The target is an N-acetyltransferase from Kocuria, possibly a single domain of the protein.

Target sequence: MTQNPEISLQHNAERNAIELFDGDQKIGEVDYLEAHTPDGAAAWNMVHTGVRPQHRNRGLASQLVRFAMETAREHDRKVIPSCPYIQVWLRKNPDYQDLTS

Starting nanobody, numbered sequentially along the chain: QVQLVESGGGLVQPGGSLRLSCAASGFTVRSINMAWFRQAPGKEREGVSWLKRNLRFKTYVDSVKDRFTISRHNANNTVYLQMNMLKPEDTAIYYCAANEGPSFRTRQKAYDYWGQGTQVTVSS

All structures and effects on binding described here come from computation, and none has been measured in an experiment.

## Round 1: F57Y

The F57Y swap in CDR2 is predicted to be severely damaging. The binder's Phe57 rests against Leu9 on a target strand and against Arg66 and Phe67 on a target helix. With tyrosine, the nanobody can no longer be placed reliably. The only addition is a hydroxyl, which suggests that this largely nonpolar site lacks the room or the hydrogen-bond partner for it. The starting design remains the incumbent, the best so far and the basis for the next swap.

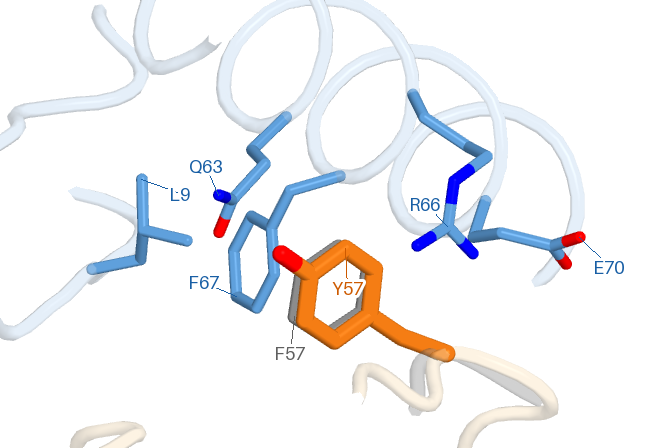
F57Y near target Leu9, Gln63, Arg66, Phe67 and Glu70, with the old side chain in gray, the new one in orange and target residues in blue. Dashes in these pictures mark polar contacts in a single prediction; the discussion ignores those that don't recur across predictions.

## Round 2: W50H

W50H, also in CDR2, scores below the incumbent. Neither tryptophan nor histidine makes lasting contact with the target here, yet the binder's Thr59 loses its hydrogen bond to target Gln63, and its Phe104 comes away from target Phe67. The large indole may support the binding loops from behind, so Trp50 stays.

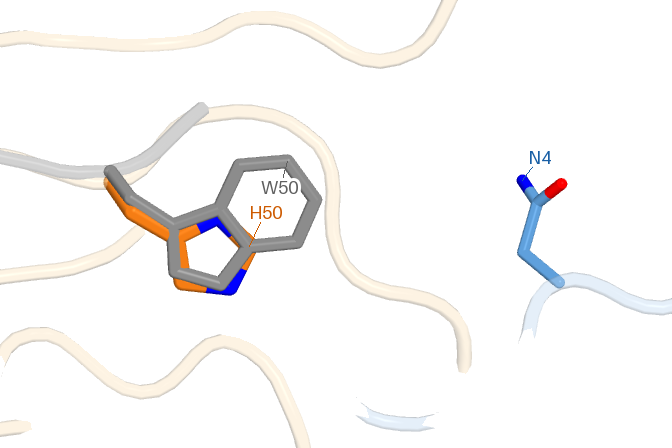
W50H, shown with target Asn4.

## Round 3: F104L

In CDR3, F104L is predicted to weaken binding. The binder's Phe104 forms a backbone-to-backbone hydrogen bond with target Leu9 while its ring lies against Leu9 and Phe67. Leucine keeps the bond but neither side-chain contact. Backbone hydrogen bonds from binder Lys58 to target Arg66 and from binder Thr106 to target Ile7 also disappear, although binder Leu55 gains contact with target Thr71. Being hydrophobic is apparently not enough, and Phe104 is retained.

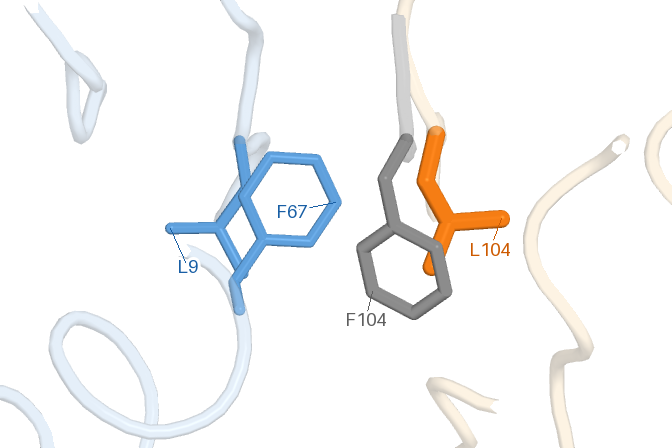
F104L beside target Leu9 and Phe67.

## Round 4: R56G

R56G is predicted to destabilize the complex greatly. Arg56, in CDR2, forms a salt bridge with Glu70 on the target helix, despite lying near the target's like-charged Arg73. The glycine variant yields no trustworthy binding arrangement. Glycine removes the charge and makes the backbone more flexible, and either could contribute. The swap is dropped.

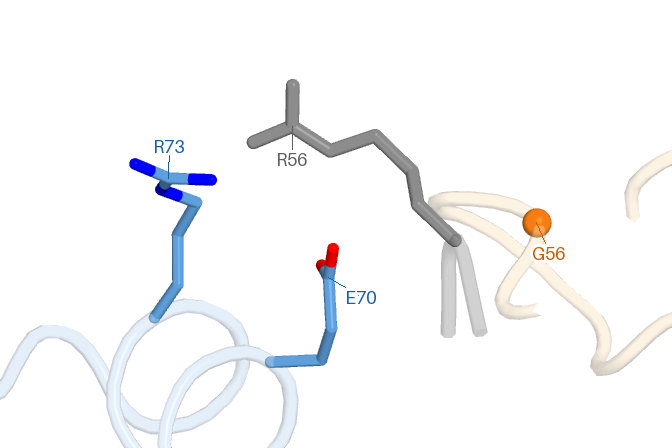
R56G with target Glu70 and Arg73.

## Round 5: T106S

T106S scores far below the incumbent. Thr106, in CDR3, holds target Ile7 through both a backbone-to-backbone hydrogen bond and a side-chain hydrogen bond to the Ile7 backbone. Serine could in principle do the same, yet the variant's position on the target becomes uncertain. Threonine's extra methyl may orient the hydroxyl and favor the extended shape needed to pair with a strand. Thr106 is kept.

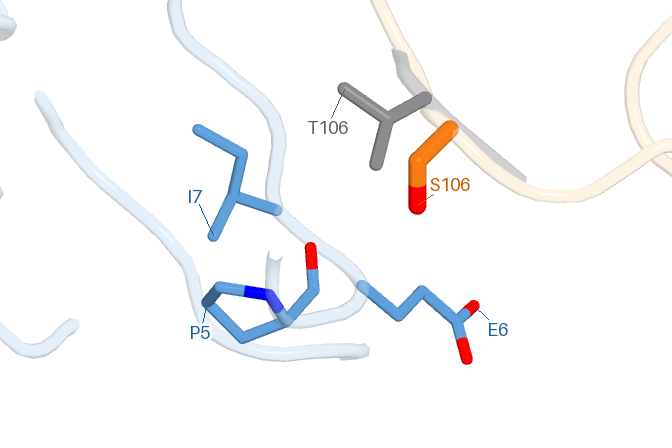
T106S laid onto the earlier design's pose, with target Pro5, Glu6 and Ile7.

## Round 6: T106A

T106A is predicted to be highly damaging. Alanine lacks the hydroxyl that reaches the backbone of target Ile7, and again no dependable model of the complex emerges. Serine and alanine both lack threonine's branching, which suggests that shape matters here as well as hydrogen bonding. The incumbent is unchanged.

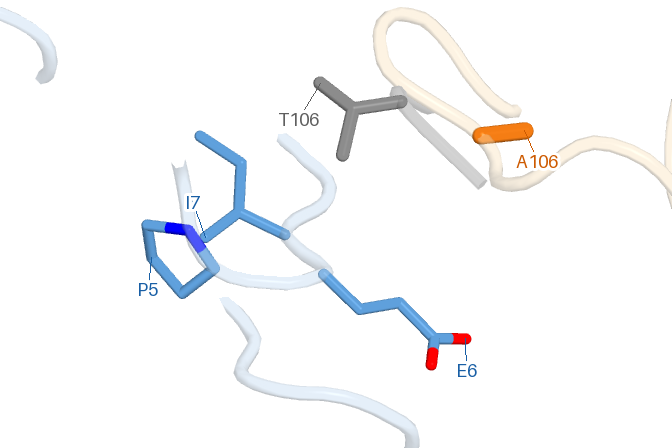
T106A superimposed on the earlier design's pose, alongside target Pro5, Glu6 and Ile7.

## Round 7: R107S

R107S, in CDR3, is predicted to strengthen binding. The binder's Arg107 lies against Glu6, in the loop just before the target strand, and forms a salt bridge with it. Serine stays in contact and makes a hydrogen bond instead. An exposed salt bridge can be worth little once water is displaced and a long side chain is immobilized, so a short hydrogen-bond donor may hold Glu6 at less cost. This variant becomes the incumbent.

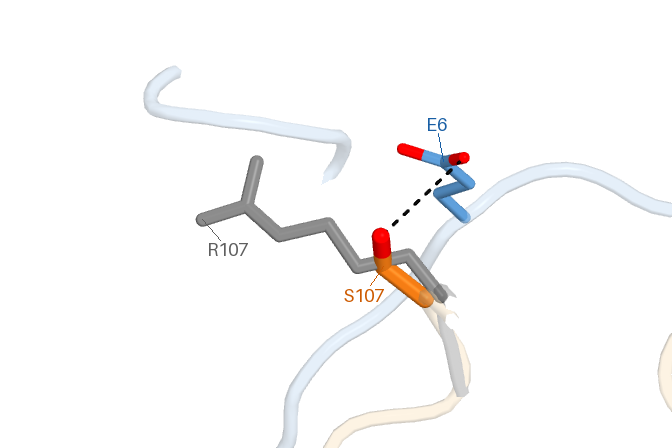
R107S next to target Glu6.

## Round 8: S103L

The S103L swap is predicted to weaken binding sharply. Ser103, in CDR3, hydrogen-bonds to Gln10 on the target strand. Leucine can only lean against that residue, and the bond between binder Ser107 and target Glu6 is lost as well. A bulky nonpolar group seems a poor match for the glutamine and may shift the loop along the strand. Ser103 stays.

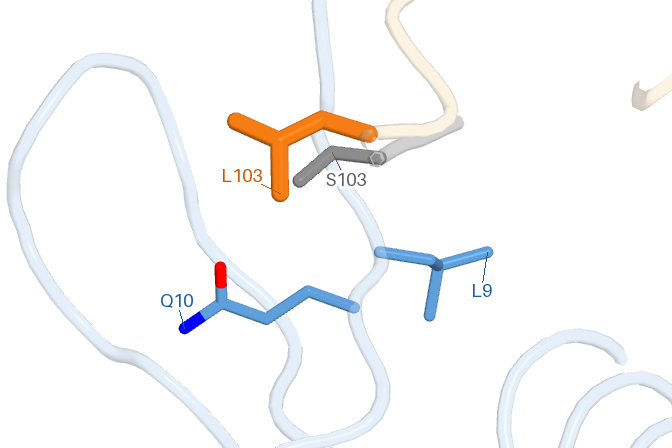
S103L with target Leu9 and Gln10.

## Round 9: N54R

N54R, in CDR2, scores above the incumbent. Both asparagine and arginine only graze target Glu74, so direct contacts do not explain the gain. Longer-range attraction to the acidic Glu70 and Glu74 on the target helix is one possibility. The new incumbent carries R107S+N54R.

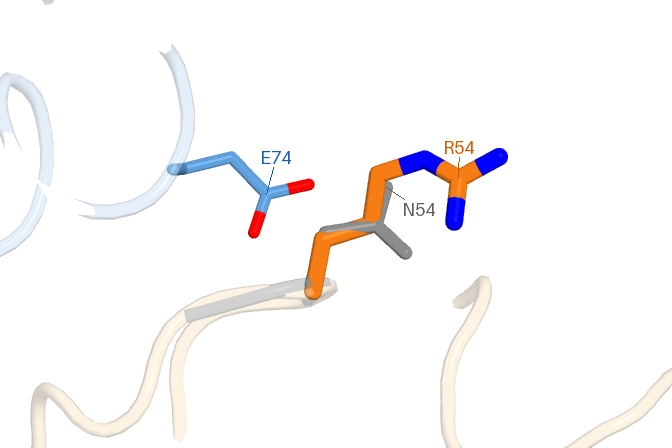
N54R near target Glu74.

## Round 10: F57I

F57I is predicted to destabilize the complex severely. In the incumbent, the binder's Phe57 touches target Leu9, Arg66, Phe67 and Glu70. With isoleucine, the docking becomes unreliable. Isoleucine is hydrophobic but branched and shorter, and it probably cannot fill a space suited to a flat ring. Phe57 remains.

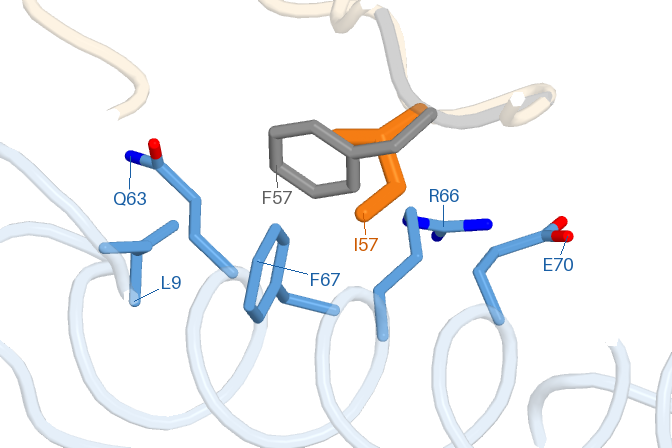
F57I among target Leu9, Gln63, Arg66, Phe67 and Glu70.

## Round 11: K58T

K58T is predicted to be tolerated, scoring about level with the incumbent. This CDR2 position hydrogen-bonds to target Arg66 through its backbone, which threonine does just as lysine did. The binder's Arg56 loses its close packing with target Glu70, at no evident cost. The lysine side chain thus looks dispensable, but the swap brings no gain and is not carried forward.

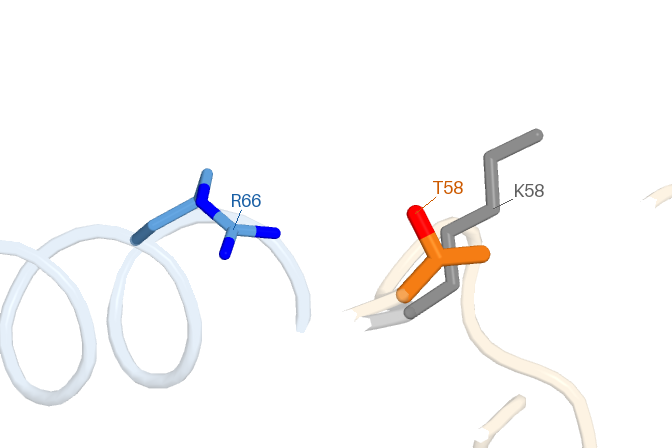
K58T beside target Arg66.

## Round 12: F57W

F57W scores far below the incumbent. The binder's Phe57 fits among target Leu9, Arg66, Phe67 and Glu70, whereas the tryptophan variant finds no convincing placement. The larger ring system may crowd the site. Together with tyrosine and isoleucine, this points to a close requirement for phenylalanine's size and shape, and the swap is discarded.

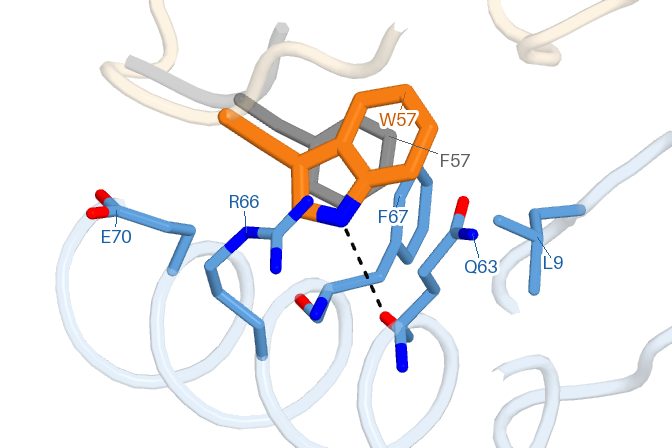
F57W surrounded by target Leu9, Gln63, Arg66, Phe67 and Glu70.

## Round 13: K58E

K58E is predicted to be advantageous. The backbone hydrogen bond to target Arg66 persists, and the binder's Arg56 regains its salt bridge with target Glu70, which had lapsed in the incumbent. Glu58 forms no salt bridge with the target itself, but a negative charge may suit the surroundings of target Arg66 and temper a very basic CDR2. Since neutral threonine made no difference, adding the acid seems to matter more than removing the lysine. The incumbent is now R107S+N54R+K58E.

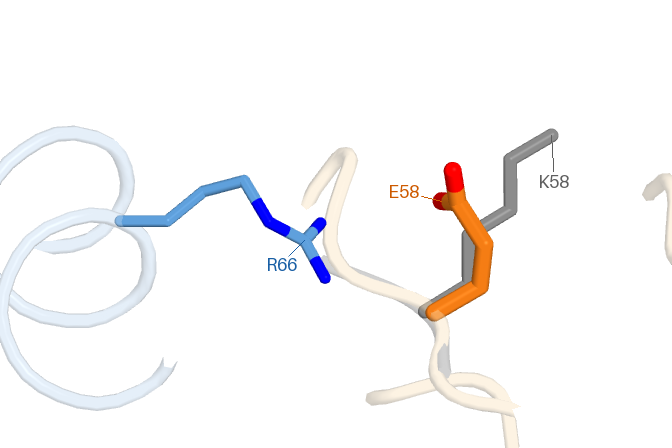
K58E alongside target Arg66.

## Round 14: K52S

K52S is predicted to leave binding essentially unchanged. Lys52, in CDR2, lies against target Phe67, presumably through the hydrocarbon part of its side chain. Serine scarcely reaches the ring, and the salt bridge from binder Arg56 to target Glu70 drops out. Neither loss registers overall, a reminder that not every modelled contact carries weight. With nothing gained, Lys52 stays.

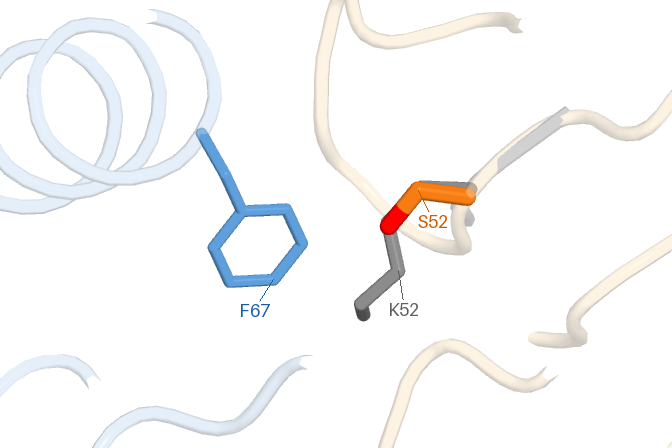
K52S next to target Phe67.

## Round 15: R56G

R56G, applied this time to the current incumbent, is predicted to weaken binding greatly. The binder's Arg56 lies along target Glu70 and forms a salt bridge with it, while glycine merely brushes target Arg66, Glu70 and Tyr96. Removing the positive charge near target Arg73 does not compensate. Because the salt bridge vanished harmlessly in the previous round, the damage probably also reflects lost bulk or a looser loop. Arg56 is retained.

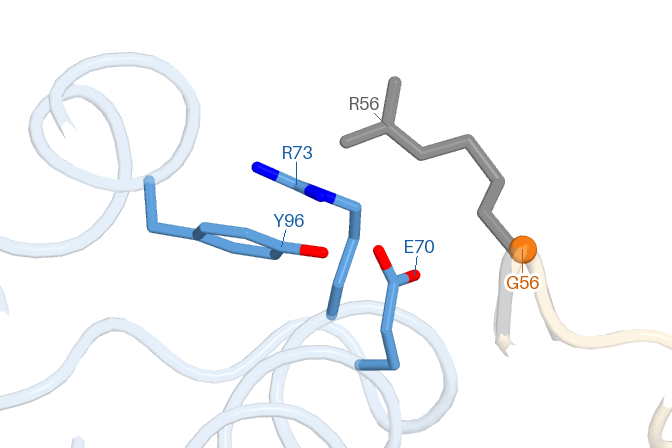
R56G with target Glu70, Arg73 and Tyr96.

## Round 16: F104G

F104G is predicted to be very damaging. It removes the binder ring that lies against target Leu9 and Phe67, and the resulting complex cannot be modelled with confidence. Glycine could still offer a backbone hydrogen bond to Leu9, but it would likely leave a cavity and a floppier CDR3. The incumbent stands.

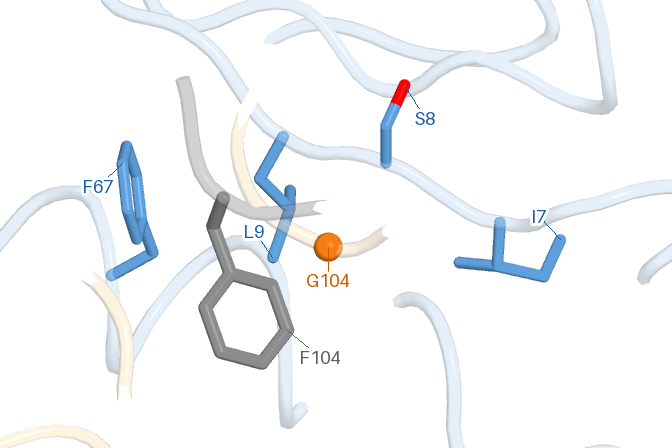
F104G near target Ile7, Ser8, Leu9 and Phe67.

## Round 17: F104R

F104R scores far below the incumbent. Arginine keeps the backbone hydrogen bond and the packing with target Leu9, but loses target Phe67. Further along CDR3, binder Arg105 gains a salt bridge with target Glu6, and the backbones of binder Thr106 and Ser107 hydrogen-bond to the same glutamate. These polar additions apparently cannot replace an aromatic ring in a nonpolar site. Leucine, glycine and arginine all give up the Phe67 contact, which suggests that it is central to this position. Phe104 is kept.

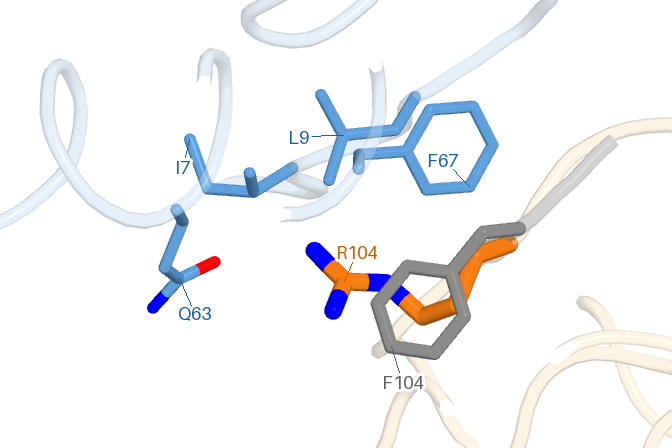
F104R with target Ile7, Leu9, Gln63 and Phe67.

## What the target wants

The best design is the incumbent from round 13, N54R+K58E+R107S. It scores far above the starting nanobody, and its interface is predicted with confidence.

Final sequence: QVQLVESGGGLVQPGGSLRLSCAASGFTVRSINMAWFRQAPGKEREGVSWLKRRLRFETYVDSVKDRFTISRHNANNTVYLQMNMLKPEDTAIYYCAANEGPSFRTSQKAYDYWGQGTQVTVSS

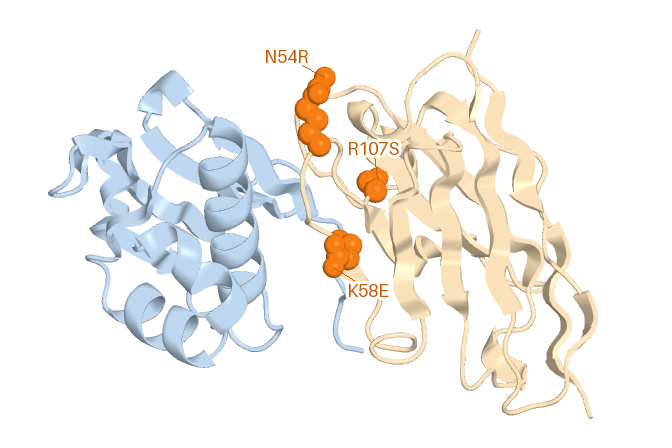
The whole final complex, with the target in pale blue, the binder in pale orange and side chains that differ from the start as orange spheres.

The predictions favor phenylalanine at binder positions 57 and 104, both against the hydrophobic patch formed by target Leu9 and Phe67. Every replacement tried at either position, whether aliphatic, aromatic, charged or minimal, is predicted to weaken binding.

Along the target strand, they favor backbone pairing from CDR3 backed by small hydroxyl-bearing side chains: Ser103 for target Gln10, Thr106 for target Ile7, and Ser107 for target Glu6 in the adjoining loop. Position 106 appears to need threonine's branch, and position 103 rejects leucine.

Along the target helix, they favor binder Arg56 facing target Glu70, arginine over asparagine at position 54 near target Glu74, and glutamate at position 58, whose backbone holds target Arg66. Position 52 tolerates serine. The binder's Arg30 pairs with target Glu74, its Leu55 covers target Phe67, Glu70 and Glu74, and its Arg105 touches target Ser8, but none of these is varied, so their importance is untested.

The predictions argue against glycine at position 56, against shrinking the binder's Trp50 to histidine despite its lack of steady target contact, and against trading the aromatic core for extra polar contacts. The predicted gains come from adjusting charge and side-chain length around that core while leaving it intact.